Mutational analysis of a nanobody designed against 7,8-dihydroneopterin aldolase

The starting design was a 113-residue nanobody that sat against a largely helical face of bacterial 7,8-dihydroneopterin aldolase. All structures and outcomes were computational predictions, and none was confirmed by experiment. Residues were numbered sequentially along each chain, not by an antibody scheme.

Target sequence: MTQTDISKLDRIVIRDLLVRGVVGVNAEERLNRQDILINVTLWVDLRPASASDDIADTANYRTITKALIAHVEDAAPRLVERLALDLVRLCFEKEARVQAVELTVEKPGALRFARSVGVTLYRERKELLTW

Starting design: DVQLQASGGGSVQAGGSLRLSCVASQNISSMFSVGWYRQVPGSQRERVALITSVRINYAGSVEGRFTISRDNAKNSIYLQMNNLKPEDSAVYYCRARNFDIYWGQGTQVTVSS

Folding the sequences together gives this model.
Amino acid sequence: MTQTDISKLDRIVIRDLLVRGVVGVNAEERLNRQDILINVTLWVDLRPASASDDIADTANYRTITKALIAHVEDAAPRLVERLALDLVRLCFEKEARVQAVELTVEKPGALRFARSVGVTLYRERKELLTW
Amino acid sequence: DVQLQASGGGSVQAGGSLRLSCVASQNISSMFSVGWYRQVPGSQRERVALITSVRINYAGSVEGRFTISRDNAKNSIYLQMNNLKPEDSAVYYCRARNFDIYWGQGTQVTVSS
């Protein structure tokens, strides 16, 4: 596959996935799990699945979601940037049909007067080995 | 349902080495993670080492001394433990995870000073 026009792909959304995990550099964060809020958009061609009504023809977002949960619960990275990149890589690894990912990781309540703080990454499969 | 059989524990003097093995009843290559945890009486199990598809994680207290590996063809997970210390004494459990978490029965490691 040479080049895919992302603007013509459909999107699967995983919204407000809330998982408890360890992320951060300070001592309290290293010892205590905190809420981590994840939002994902996957760019995928859904026309085959829409035509066939067959789960084998769509992106396996159930497996992606479970892999993201497991990683957040187990990995304990220091930086949200690293966590977000690992989660993006998992989206591509678990489903070859996914051509692009936008993924936001937030720490709700990490700052006193902010609802959350976090990062958003956008990555395309064609660049997977460079990033 | 995945069954895990851990072995290789024992008693050793401080500074010594042990190699733990864990054999799975099913293919582990598709697991989200495989690894080793340990527990002393009265405490919760703690992560020692974990392999995922994107990284290998070690507890800070064992980094540089322990090495996790796996052999997918043998459905096996290994933990090489070098330069052992008395505080490494614990029951060691192998763990595999996909949608569910599977635990082995544990193998005792005792390090005497």
């Amino acid at each position: 596959m040479t080049q895919t026009d992302i603007s013509k792909l459909d999107r699967i959304v995983i919204r407000d996935l809330l998982v408890r995990g360890v992320v951060g550099v300070n001592a309290e964060e290293r010892l205590n799990r905190q809420d981590i809020l994840i939002n994902v958009t996957l760019w995928v061609d859904l026309r085959p699945a829409s035509a066939s009504d067959d789960i084998a023809d769509t992106a396996n977002y159930r497996t992606i979601t479970k892999a993201l949960i497991a990683h957040v619960e187990d990995a304990a990275p220091r930086l949200v940037e690293r966590l977000a990149l690992d989660l993006v890589r998992l989206c591509f690894e678990k489903e070859a049909r996914v051509q692009a990912v936008e993924l936001t990781v937030e720490k709700p309540g990490a700052l006193r007067f902010a609802r959350s703080v976090g990062v958003t990454l956008y990555r395309e499969r064609k660049e997977l080995l460079t990033w | 349902d995945v069954q895990l059989q851990a072995s290789g524990g024992g008693s050793v003097q401080a500074g010594g080495s042990l190699r733990l093995s864990c054999v799975a009843s099913q293919n582990i290559s598709s697991m989200f993670s495989v690894g080793w945890y340990r527990q002393v009486p009265g405490s919760q199990r703690e992560r020692v080492a974990l392999i995922t598809s994107v990284r290998i994680n070690y507890a800070g207290s064992v980094e540089g001394r322990f090495t996790i590996s796996r052999d997918n063809a043998k459905n096996s997970i290994y933990l090489q433990m070098n330069n052992l210390k008395p505080e490494d004494s614990a029951v060691y459990y192998c763990r595999a995870r996909n949608f569910d978490i599977y635990w082995g029965q544990g193998t005792q490691v005792t390090v005497s000073s």

In the binder's CDR3, R95 formed a salt bridge with target D74, R97 paired with E73 and D74 while resting on A70, and F99 lay against T63 and K66. From CDR1, F32 covered target K66, A67, A70 and K94. In CDR2, L50 touched target D74, S53 hydrogen-bonded to E93, V54 met D86 and L90, and R55 paired with D86 near the similarly charged R82. Framework R47 hydrogen-bonded to the target backbone at D74 and A75. This design was the initial running best.

The binder carrying T52N, R95Q and R97N fell far below the running best in predicted binding and could not be placed confidently on the target. T52 had only grazed target H71, whereas the arginines had engaged the acidic E73 and D74 patch. Neutral amides cannot form salt bridges, a likely cause, although the mutations were not separated.

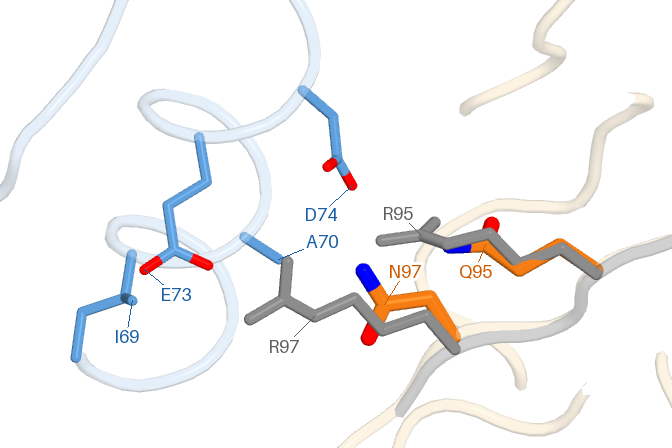
R97N and R95Q laid onto the earlier pose near target E73 and D74, with old side chains gray, new ones orange and target residues blue. These views use one predicted model apiece and draw its polar contacts as dashes; some don't hold up in repeat predictions, and the text doesn't count them.

As for F32Y and N98H, the binder ended up with worse predicted binding. Y32 retained the phenylalanine's contacts, and position 98 had no lasting contact before or after. Binder R47 lost its hydrogen bond to the target D74 backbone, but the mutated sites themselves offered no clear explanation.

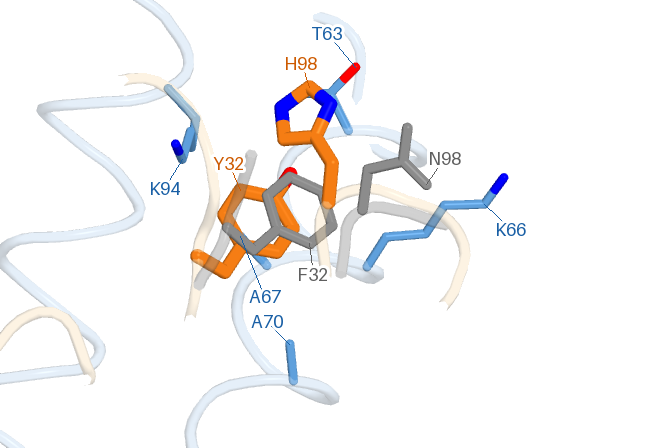
F32Y and N98H, with target K66, A67, A70 and K94.

The modelled interaction of the F32D variant kept roughly the strength of the running best. The aspartate gave up packing against target K66 and A67, still touched A70, and formed a salt bridge with K94. That pairing may have offset both the reduced packing and the loss of hydrogen bonds from R47 to target D74 and from S53 to target E93. The starting design was retained.

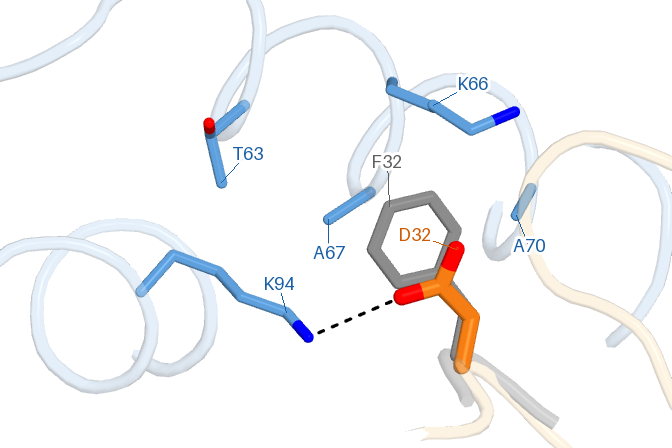
F32D beside target K66, A70 and K94.

The binder carrying N57R was predicted to underperform the running best by a wide margin. N57, in CDR2, had only brushed target A75, yet its replacement left no reliable binding pose. A long, positive side chain may have been unsuitable here, though no contacts were available to confirm this.

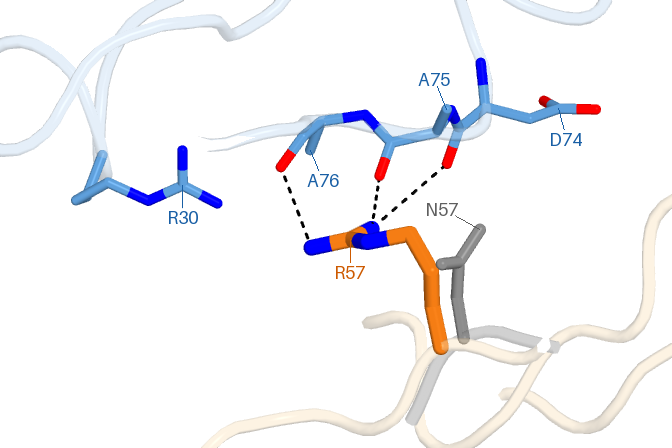
N57R, with target R30, D74, A75 and A76.

With F32P, R97K and F99L, predicted binding ended up far worse, and the binder's position was uncertain. The aromatic rings that had met target K66 were both gone, and proline may have distorted CDR1. Lysine preserved the charge that had faced target E73 and D74, but its individual effect could not be judged.

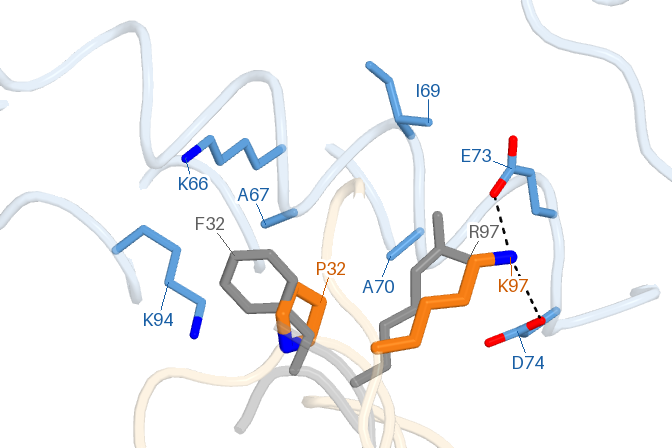
F32P and R97K, with target K66, A70, E73 and D74.

The modelled interaction of the N57F variant gained strength over the running best. Where asparagine had scarcely reached target A75, phenylalanine packed against both H71 and A75. Given the result with arginine, the benefit probably came from a flat, nonpolar surface more than from size alone. This variant became the running best.

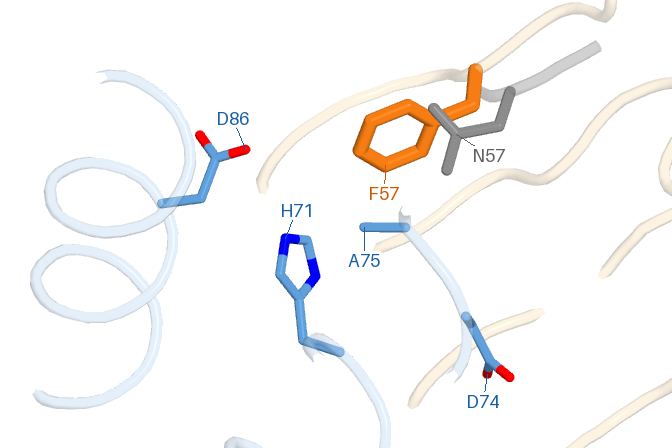
N57F beside target H71 and A75.

The binder carrying S30N and S33T outperformed the running best in predicted binding. Position 30 had no stable contact in either form. S33 had only skimmed target D74, but T33 hydrogen-bonded to it and packed against A70 and D74, as suits a side chain with both hydroxyl and methyl groups. Binder L50, T52 and F57 also gained packing with target A75, H71 and P77, respectively. The contacts pointed to T33 without isolating its effect, and both mutations were carried forward.

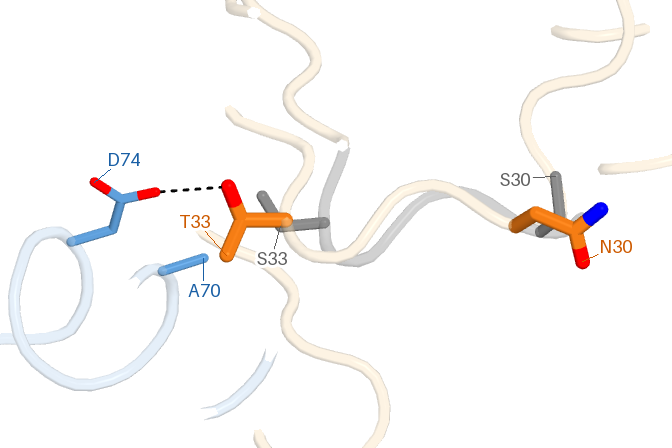
S33T and S30N, with target A70 and D74.

As for V54A, R97I and F99L, computed binding was far worse, with no dependable pose. In the running best, V54 had rested on target D86, R89 and L90, and F99 on R62 and K66. Smaller side chains presumably reduced that packing, while isoleucine could not replace the salt bridges of R97.

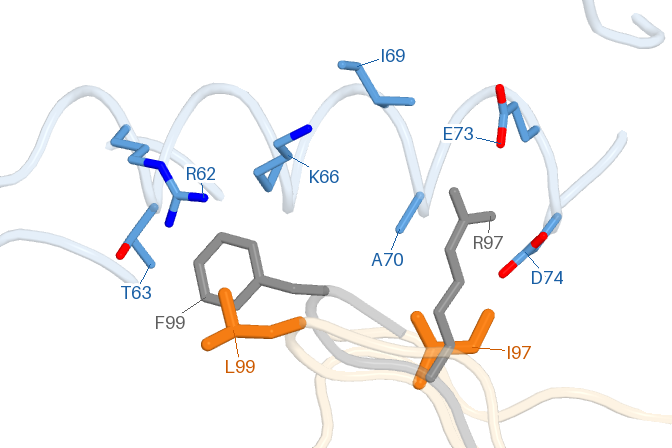
F99L and R97I laid onto the earlier pose near target R62, K66, E73 and D74.

The modelled interaction of the R95H and R97H variant lost a great deal of strength against the running best. Both histidines hydrogen-bonded to target D74, and H97 lay against A70, E73 and D74, but the arginines' salt bridges disappeared. F57 also lost contact with target P77, and F99 with R62. Since histidine is shorter and mostly neutral, the result suggested that hydrogen bonding alone was insufficient at this acidic patch.

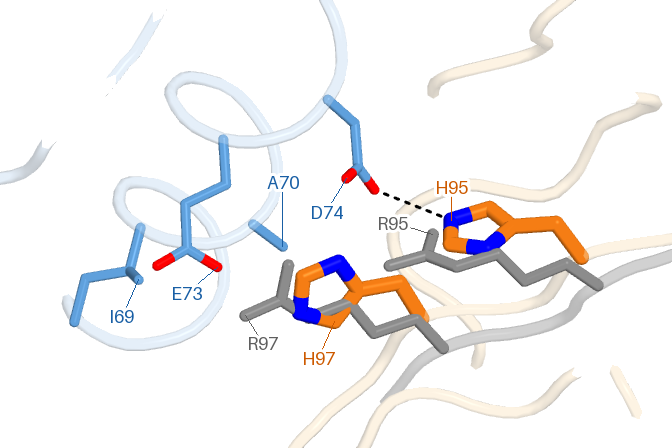
R97H and R95H beside target A70, E73 and D74.

The binder carrying L50S, V54H and R97Y was predicted to bind far more weakly than the running best, and its placement was unresolved. Polar residues replaced the nonpolar L50, which had covered target D74 and A75, and V54, which had met D86, R89 and L90. Tyrosine also lacked the charge of R97. Any of these changes could have contributed.

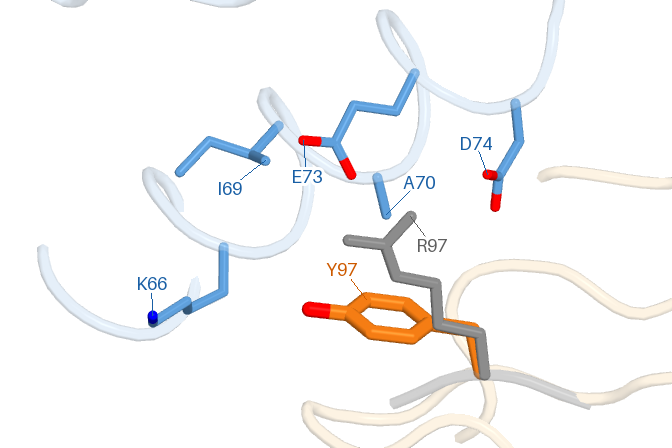
R97Y laid onto the earlier pose near target A70, E73 and D74.

With F32L and R97P, expected binding again ended up far worse, and no trustworthy pose emerged. Leucine removed the ring that had spanned target T63, K66, A67, A70 and K94. Proline could not pair with target E73 or D74 and may also have reshaped CDR3.

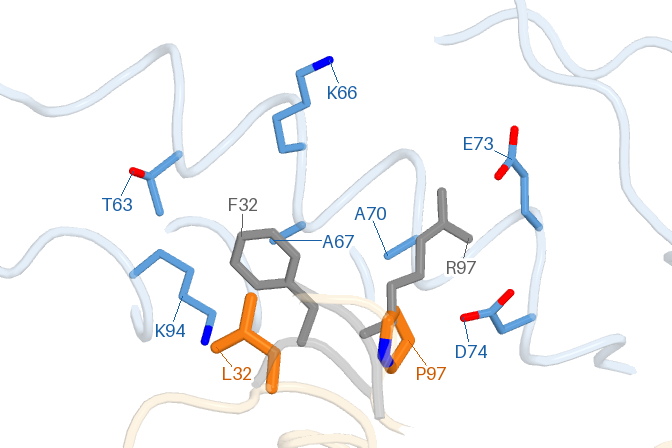
F32L and R97P laid onto the earlier pose near target K66, E73, D74 and K94.

The modelled interaction of the L50I, T52D and F57Y variant lost strength against the running best. D52 exchanged packing against target H71 for a hydrogen bond, Y57 added contact with target A76 and a hydrogen bond to D86, and S53 gained packing with target E93. However, I50 left target A75 and only grazed D74, and R47 lost its bond to the A75 backbone. These losses, or the cost of partly burying an aspartate, may have outweighed the additions.

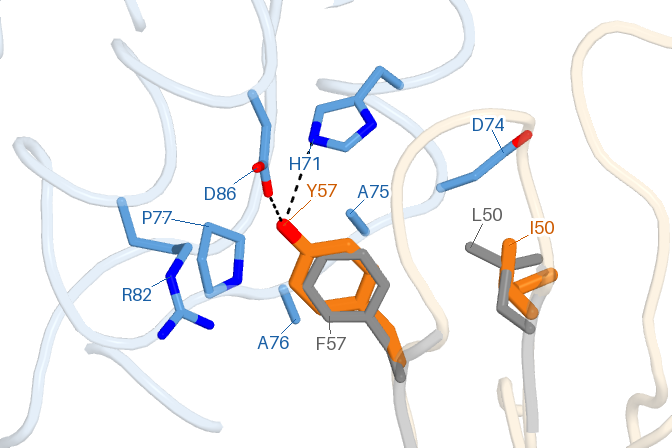
F57Y and L50I, with target H71, D74, A75, A76 and D86.

The binder carrying L50N and F57Y approximately matched the running best in predicted binding. N50 traded the leucine's packing for a hydrogen bond to the target D74 backbone. Y57 kept target A75 and gained A76 but left H71 and P77, while T33 lost contact with target A70. The exchanges appeared to balance, and neither mutation was kept.

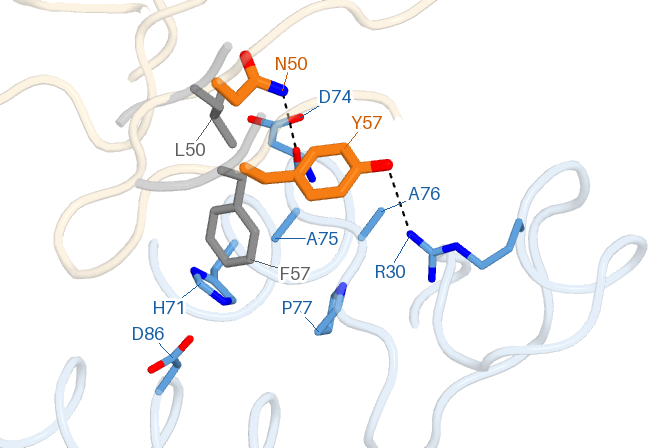
F57Y and L50N, with target H71, D74, A75, A76 and P77.

As for F32M, F57I and R95N, the binder ended up with far worse computed binding and no well-defined position. The mutations removed the ring beside target K66 and K94, the ring against H71, A75 and P77, and a charge paired with D74. Their shares in the loss could not be distinguished.

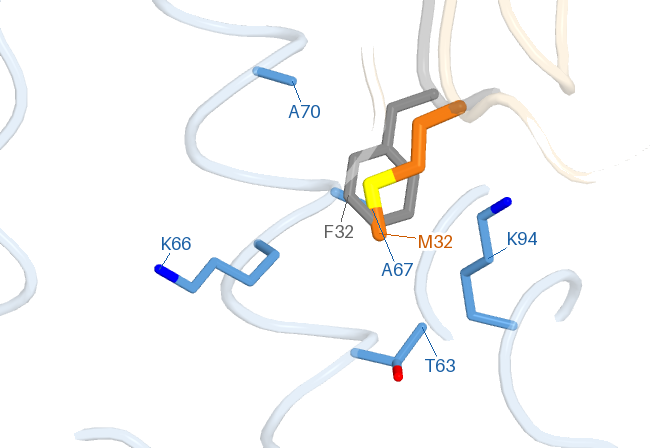
F32M, with target K66, A67, A70 and K94.

The modelled interaction of the L50F and F57L variant lost much of the strength of the running best, and the complex could not be predicted reliably. Although both positions stayed hydrophobic, shape seemed to matter. Phenylalanine may have crowded target D74 and A75, while leucine may have covered H71, A75 and P77 less well than the ring had.

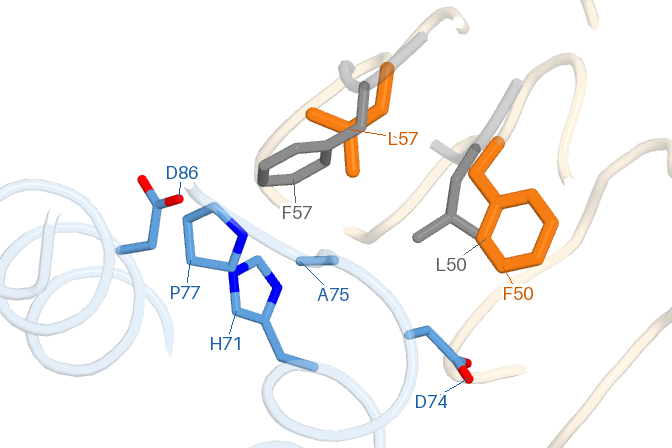
F57L and L50F, with target H71, D74, A75 and P77.

The binder carrying F32D, R55S and N98D was predicted to outperform the running best. D32 replaced broad aromatic packing with salt bridges to target K66 and K94, while still touching A67 and A70. S55 hydrogen-bonded to target D86 in place of a salt bridge and removed a positive charge from beside R82 and R89. Position 98, previously without a stable contact, just reached target K66. S53 gained a hydrogen bond to target K94 and R97 gained packing with E73, whereas R47 lost its bond to D74 and F99 its contact with R62. Better charge complementarity was a plausible cause, but F32D alone had made little difference earlier, and no single mutation could be credited. All three were kept.

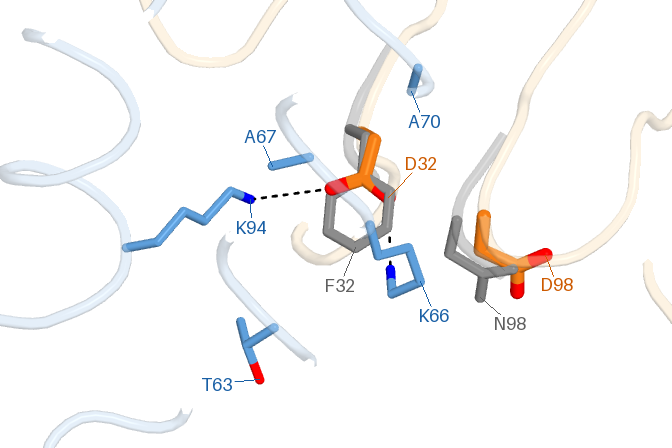
F32D and N98D, with target K66, A67, A70 and K94.

The best design overall thus combined S30N, F32D, S33T, R55S, N57F and N98D. It had a confidently modelled interface and was predicted to bind far better than the starting design.

Final design: DVQLQASGGGSVQAGGSLRLSCVASQNISNMDTVGWYRQVPGSQRERVALITSVSIFYAGSVEGRFTISRDNAKNSIYLQMNNLKPEDSAVYYCRARDFDIYWGQGTQVTVSS

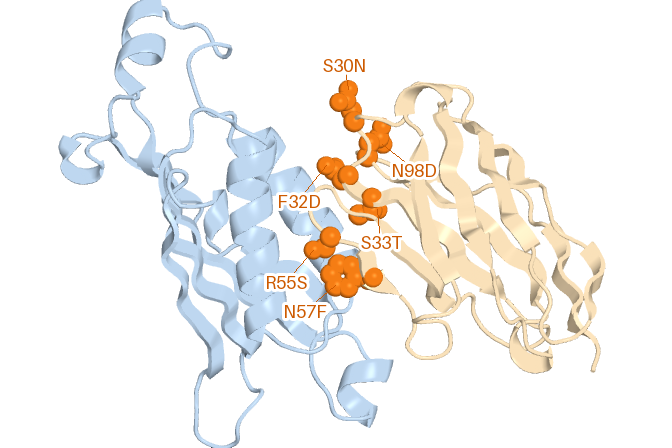
The final complex, with the target pale blue, the binder pale orange and side chains that differ from the start as orange spheres.

Taken together, the predictions favored arginines at binder positions 95 and 97, facing the target's E73 and D74 patch. They favored an aromatic ring at 57, with the clearest evidence for phenylalanine, against target H71, A75 and P77. Combined mutations supported threonine at 33 beside target A70 and D74, aspartate at 32 between K66 and K94, and a small, neutral hydrogen-bonding residue at 55 beside D86. Binder L50, V54 and F99 supplied the surrounding packing, although none was varied alone. The predictions disfavored replacing the CDR3 arginines or placing arginine at 57 and, less certainly, argued against aliphatic residues at 57 and isoleucine or phenylalanine at 50.